The binder covered a mostly helical surface of a SpoIIAA-like protein from Flavobacteriaceae, where hydrophobic side chains lay among charged and polar ones.

The target sequence was: MCVINKWESEGFIYEASGIVTTDEIIEATEAFYNVPEGFVPRYQIVNALKVEDIYYNPVELVNIAADDLAFSRKYPEMKIALIAKEGPVMDNMMKYLKISWAINNAWEFRVFSSLDAARDWLGLIPA

The 63-residue minibinder began as: RRRRRYDLEKVKRILEEAAERNGNASEDLAKFESALEESEEGEISYDELMDALLELAEEIRGQ

Folding the sequences together gives this model.
């Protein structure tokens, strides 16, 4: 379930909770691809700290990563921060990261256990 | 059916291109392609297909 889905001036934030499906991941990805005029995306934050479970379809994950690769031709310097609690959800996030990183050479992908660590990696100035 | 077969061919091609782009002639690519066909026929689970995909992904990037 999506709780927050919004653009910041330099990046995109997606926050989810409960049980997350591949369809919801696809929806979030499509929202990210709809860059508002005047915005230059440099990061995506996927905050899954409130997520209880994620179920992935392997074929659809490859398709998502392929779409990201195509999008990366326009925005090649993206950093993707995936945030989850340690445990099964983080393990599943690592699966997504491995697949995406294998297919997409342009972007950087990392998994964190806190929003603060992710924002530090992104070099963001606290509001 | 026909739409499914097209999607599977796209998946195979994307992974082949990733292996070539990273300079790795992946031996796990053939294993994944077999797993993909078996999954399409309902002979293996998504978990088994995911395991094959993850092994291929590690080989593509050398990790």
């Amino acid at each position: 379930m999506c709780v927050i889905n919004k653009w910041e001036s330099e990046g995109f934030i997606y926050e989810a909770s409960g049980i997350v499906t591949t369809d919801e991941i696809i929806e979030a990805t499509e929202a990210f691809y709809n860059v508002p005029e005047g915005f230059v995306p440099r990061y995506q934050i996927v905050n899954a700290l409130k997520v209880e479970d994620i179920y992935y379809n392997p074929v659809e994950l490859v398709n998502i990563a392929a779409d990201d690769l195509a999008f990366s031709r326009k925005y090649p310097e993206m950093k993707i921060a995936l945030i989850a609690k340690e445990g099964p959800v983080m393990d599943n996030m690592m699966k997504y990261l491995k697949i995406s990183w294998a297919i997409n050479n342009a972007w950087e992908f990392r998994v964190f256990s806190s929003l603060d660590a992710a924002r530090d990696w992104l070099g963001l100035i606290p509001a | 059916r026909r739409r499914r077969r097209y999607d599977l061919e796209k998946v195979k091609r994307i992974l082949e291109e990733a292996a070539e782009r990273n300079g790795n002639a992946s031996e796990d690519l053939a294993k994944f392609e077999s797993a993909l066909e078996e999954s399409e026929e309902g002979e293996i689970s998504y978990d088994e297909l995911m395991d094959a995909l993850l092994e291929l992904a590690e080989e593509i990037r050398g990790q």

Its first helix rested on target V62, A66 and I103, while its third ran from target P58 across I99 to W101 and A102. Each mutant was made from, and compared with, the parent sequence, meaning the best design up to that point. All structures and outcomes were computed predictions, with no assay behind them.

The A18M, Y46L, R61Y, Q63I mutant was predicted to be a far weaker binder than the parent sequence. Binder A18 had touched target I103, while Y46 had hydrogen-bonded to target N57, and R61 to target N105 and the W101 backbone. No reliable pose emerged, so crowding at position 18 or 61 was only a possible explanation.

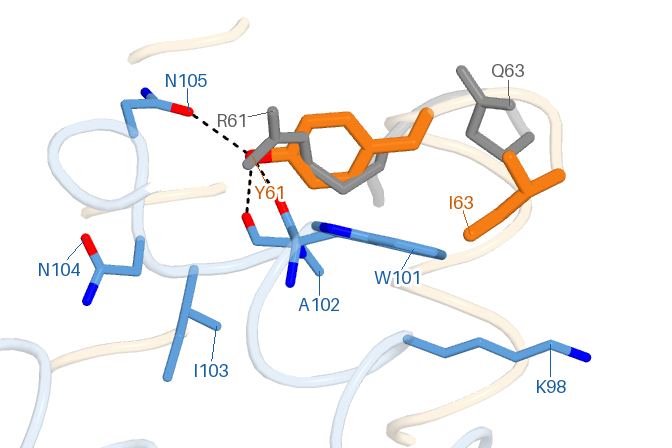
R61Y and Q63I near target W101, A102 and N105, with old side chains gray, new ones orange and target residues blue. Here and below, any dashes link polar atoms that lie close in one sampled model; a bond that most other predictions lack is treated as absent in the text.

Y46N, L53I and R61M together destabilized the modelled complex. Binder N46 and M61 still touched the target but lacked their predecessors' hydrogen bonds. I53 kept leucine's partners, target P58, V62 and I99, although binder M50 lost target I99. The branched isoleucine may have fitted less well, but its effect was not isolated.

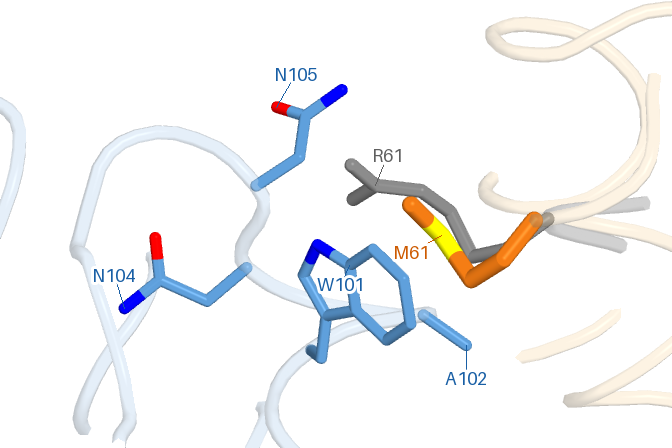
R61M beside target W101, A102, N104 and N105.

The predicted affinity conferred by M50N, L54K, I60V and R61M trailed far behind that of the parent sequence. Binder M50 had lain against target Y56, P58 and I99, and L54 against target K95, K98 and I99. The mutant could not be placed with confidence, but it plausibly suffered from losing hydrophobic surface and bringing a lysine toward target lysines.

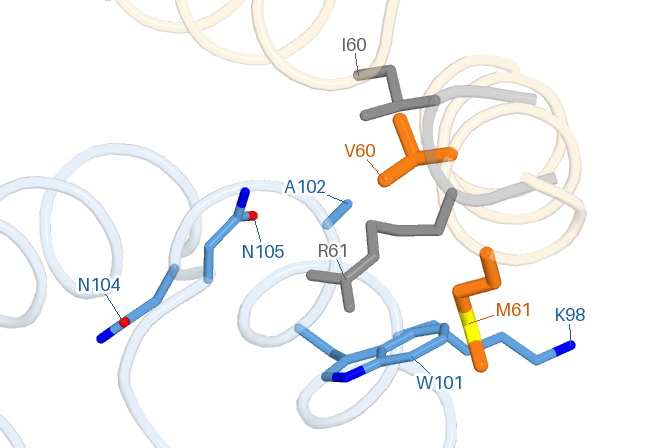
R61M and I60V laid onto the parent pose, near target K98, W101 and A102.

The A18M, M50K, A57F, Q63V mutant was also much the weaker binder in the prediction, and its position was uncertain. Binder A18 had met target I103, and A57 had grazed target K98, I99 and A102. Larger residues may have lacked room there, while K50 put a charge at a largely nonpolar contact.

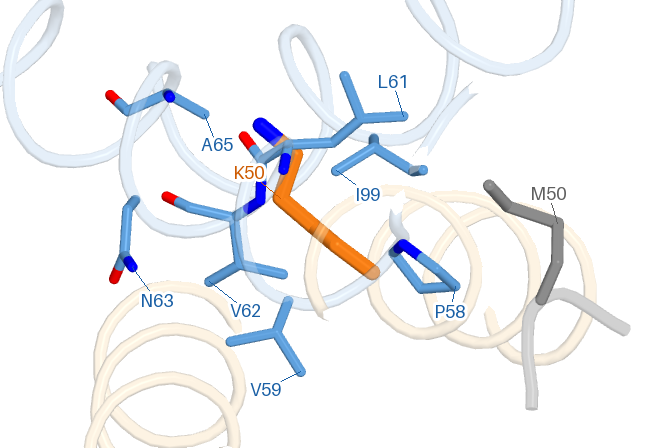
M50K laid onto the parent pose, near target P58, L61, V62 and I99.

Combining K10A, A18L, Y46K and R61I greatly destabilized the computed complex. Binder K10 had only brushed target N63 and D67, whereas the other substitutions enlarged the residue facing target I103 and replaced hydrogen-bonding side chains. Without a dependable pose, the contacts could not single out a cause.

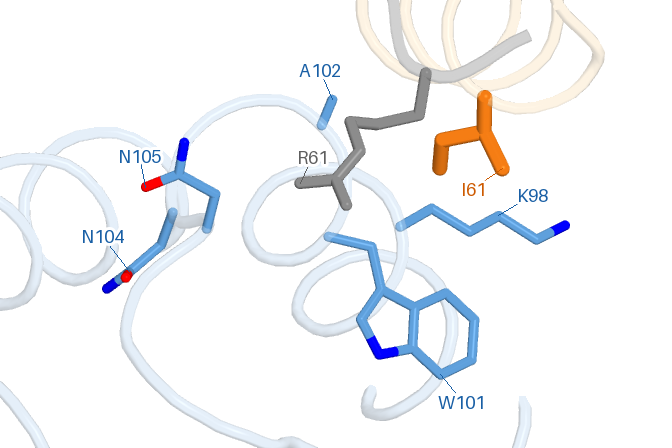
R61I beside target K98, W101, A102 and N105.

With I14V, A18L, A57N and E58P, expected affinity fell far below that of the parent sequence. The binder shifted: V14 lost target V62, L18 left target I103, and P58 could not keep glutamate's salt bridge to target K98. New contacts, including a hydrogen bond from binder N57 to the target A102 backbone, did not compensate. Proline lacks a backbone amide hydrogen and may also have disturbed the third helix.

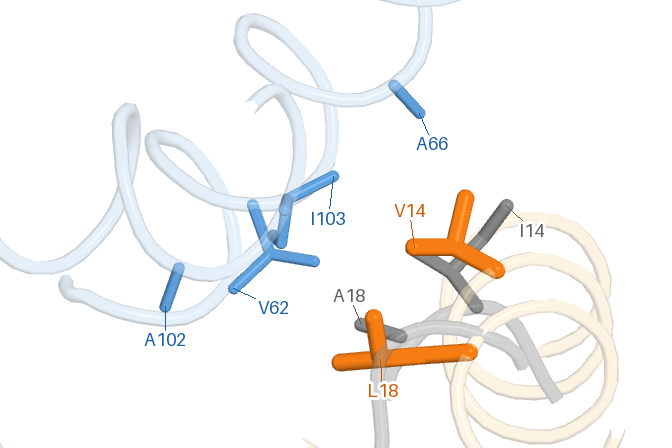
I14V and A18L beside target V62, A66, A102 and I103.

The I14R, L49S, M50L, L54Y mutant was modelled as a far weaker binder, with no trustworthy placement. Binder I14 had covered target V62, A66 and I103, and L49 had leaned on target P58. A long, charged arginine and a small, polar serine probably suited those surfaces poorly, though the other substitutions could have contributed.

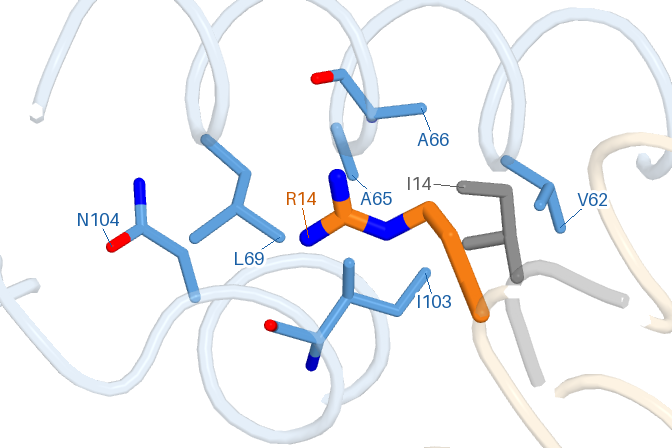
I14R laid onto the parent pose, near target V62, A66, L69 and I103.

K10S, R61Y and Q63M sharply destabilized the predicted complex and left its arrangement unresolved. Of the replaced binder residues, only R61 had been firmly engaged, at target W101, A102 and N105. Tyrosine had now appeared there in two large losses, hinting that a rigid ring fitted badly, but position 63 had changed both times too.

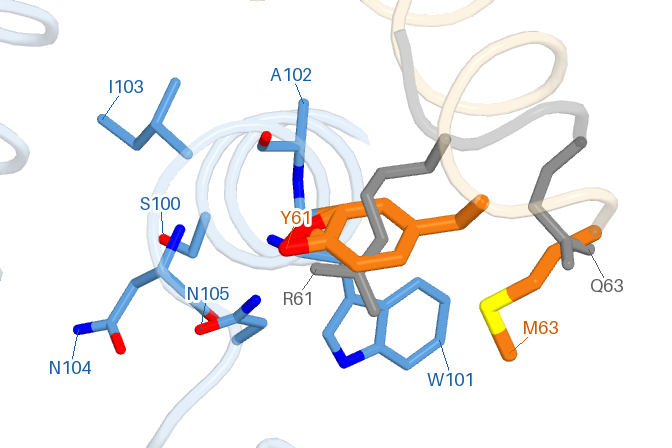
R61Y and Q63M near target W101, A102 and N105.

The computed affinity of the D7A, Y46S, R61L mutant trailed that of the parent sequence. Binder S46 hydrogen-bonded to target Y55 but gave up tyrosine's contacts with target N57 and P58. L61 lay against target K98, W101 and A102 without arginine's hydrogen bonds, and position 7 remained unengaged. The new contacts apparently did not repay the losses.

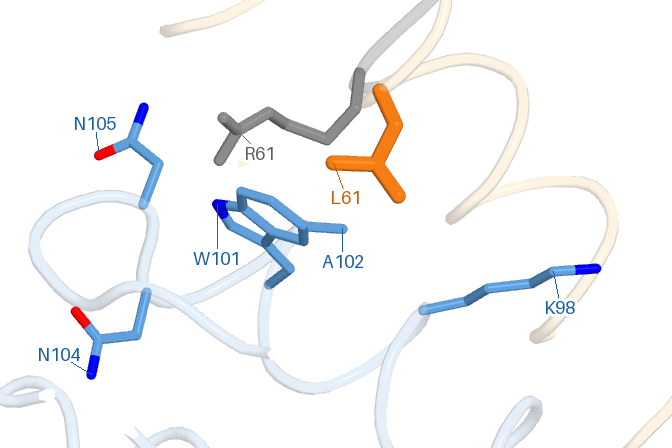
R61L beside target K98, W101, A102 and N105.

The L49Q, R61M, Q63M mutant was predicted to bind far more weakly, and no convincing pose was found. Binder L49 had touched target P58, while Q63 had no lasting partner. As with L49S, a polar replacement may have spoiled hydrophobic packing against the proline ring or within the binder itself.

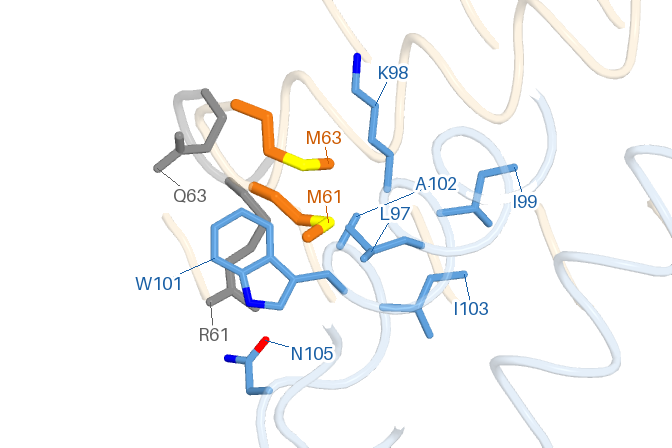
R61M and Q63M laid onto the parent pose, near target K98, W101 and A102.

R5E, V11A, Y46D and L54I left the predicted stability of the complex about unchanged. Binder A11 kept target V62 and added a backbone hydrogen bond to target N63, as did binder D7. D46 traded target N57 for Y55, I54 retained leucine's partners, and position 5 stayed unengaged. Binder R61 lost its hydrogen bonds, so gains and losses may have cancelled. The starting design remained the parent sequence.

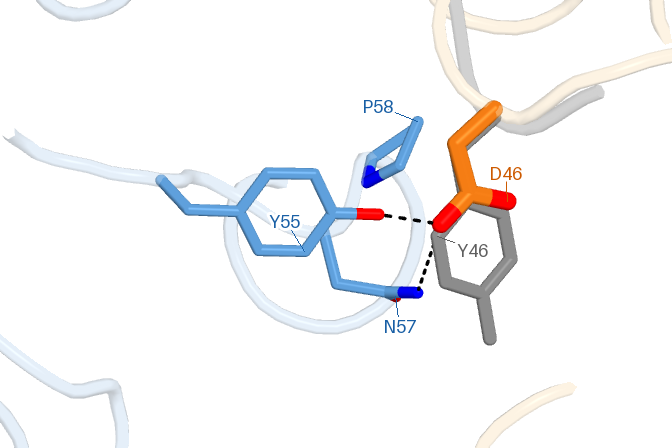
Y46D beside target Y55, N57 and P58.

The affinity expected from L15E, N22L, Y46A and E58Y lagged far behind that of the parent sequence. In a shifted pose, binder E15 lost leucine's hold on target V62 and I103, A46 merely grazed target V59, and L22 had no steady partner. Y58 hydrogen-bonded to target K98 in place of the salt bridge. Charge at the formerly hydrophobic position 15 was a likely contributor.

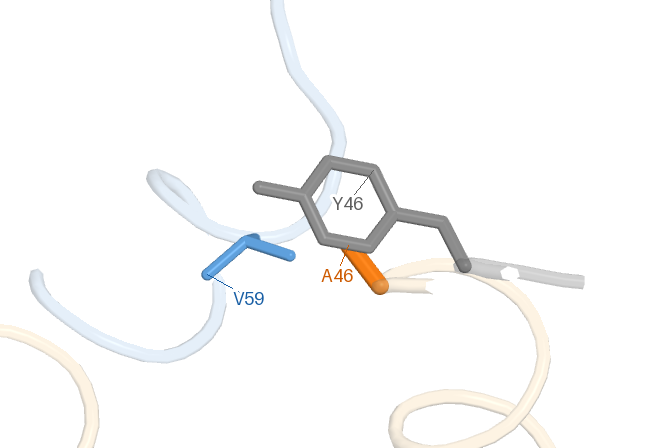
Y46A near target V59, with the parent binder laid onto the new pose.

The K10R, I14T, Y46N, R61M mutant was predicted to be the stronger binder and became the parent sequence. Where lysine had hardly reached the target, binder R10 lay against target A66 and formed a salt bridge with D67. T14 preserved isoleucine's partners, N46 touched target P58, and M61 spread across target K98, W101 and A102. Because Y46N and R61M had earlier accompanied a loss, the difference lay in adding K10R and I14T while keeping L53. The salt bridge was a plausible contributor, but was never tested alone.

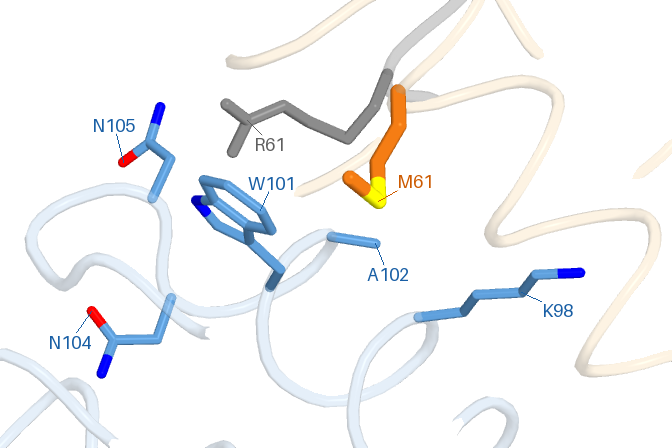
R61M beside target K98, W101, A102 and N105.

V11A, S39Y and L54I stabilized the modelled complex further and were carried forward. Binder A11 again kept target V62 and made a backbone hydrogen bond to N63. Y39 only skimmed target N57, and I54 retained target K95, K98 and I99. The binder's N-terminal loop also engaged, with R5 on target I26 and Y6 on target N57 and V59. The smaller alanine may have allowed a closer approach, although V11A and L54I had brought no net gain in different company.

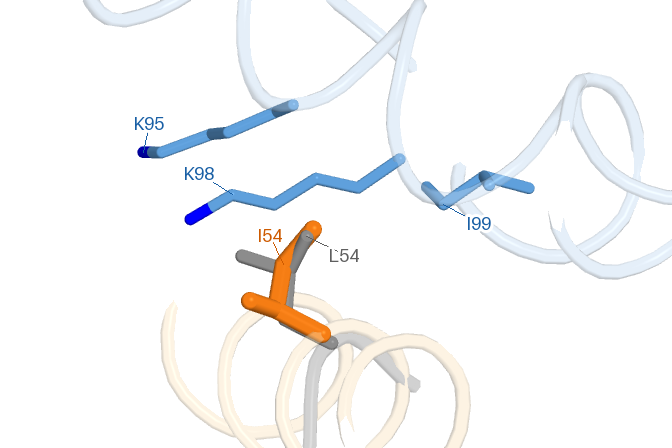
L54I beside target K95, K98 and I99.

The predicted affinity conferred by R21H, L53H and E58K fell far short of that of the new parent sequence. Binder R21 had hydrogen-bonded to the target I103 backbone, L53 had sat among target P58, V62 and I99, and E58 had paired with target K98. No reliable pose remained, but shorter reach, buried polarity and charge repulsion were, respectively, reasonable suspects.

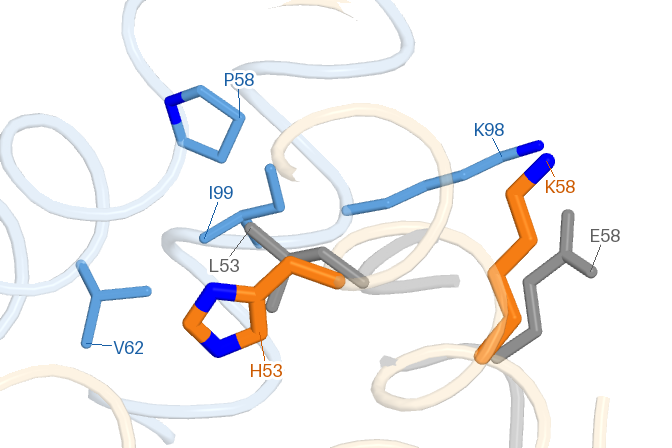
L53H and E58K laid onto the parent pose, near target P58, V62, K98 and I99.

The R1N, R5L, A11V, L15F mutant was computed to be much the weaker binder. Binder R5 had contacted target D23, I26, E60 and N63, forming a salt bridge with D23, whereas L5 made no lasting contact. V11 lost the backbone hydrogen bond to target N63, F15 kept target V62 and I103, and position 1 stayed free. Loosening near the N-terminus probably explained much of the loss.

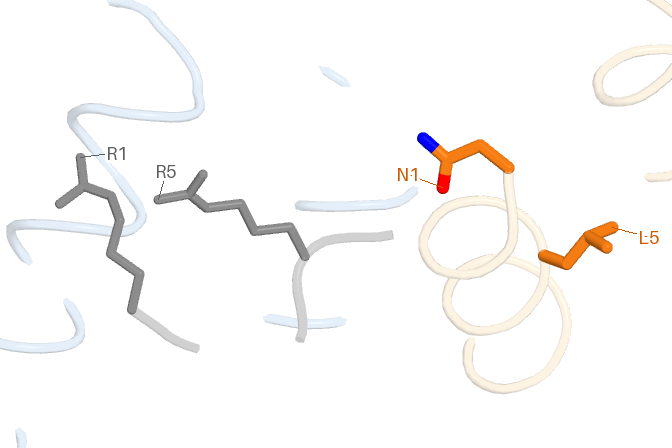
R5L and R1N, with the parent binder laid onto the new pose and no target residue close enough to draw.

The best design therefore carried K10R, V11A, I14T, S39Y, Y46N, L54I and R61M. It had a confidently modelled interface and was predicted to bind far better than the starting design.

Its sequence was: RRRRRYDLERAKRTLEEAAERNGNASEDLAKFESALEEYEEGEISNDELMDALIELAEEIMGQ

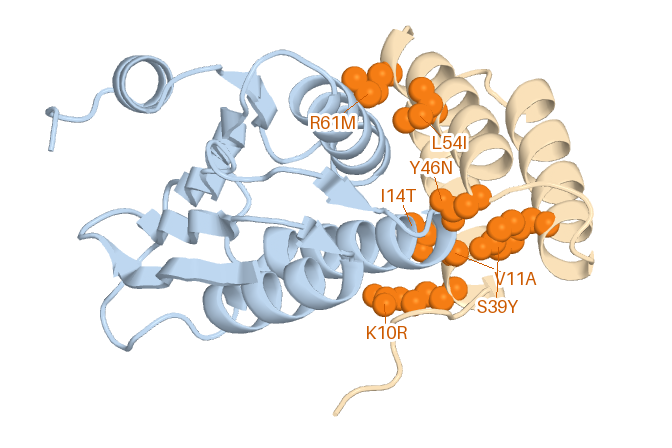
The whole final complex, with the target pale blue, the binder pale orange and side chains that differ from the start as orange spheres.

Overall, the predictions favored a hydrophobic center: binder L15 against target V62 and I103, L49, M50 and L53 around target P58, and leucine or isoleucine at 54 against target K95, K98 and I99. They favored compact residues where the helices approached closely, namely binder A11, T14, A18 and A57. Around that center they favored complementary charges, with binder R5 at target D23, R10 at target D67 and E58 at target K98, together with backbone hydrogen bonds to target N63 and the reach of binder R21 to the target I103 backbone. Binder position 46 accommodated tyrosine, aspartate or asparagine in suitable combinations, and position 61 suited a long, flexible arginine or methionine over target W101 and A102.

Since substitutions always came in groups, these preferences were inferences. The predictions disfavored mutants that put polar or charged residues in the hydrophobic center, added bulk at binder position 18 or 57, introduced proline into the third helix, or removed the salt bridges at the rim.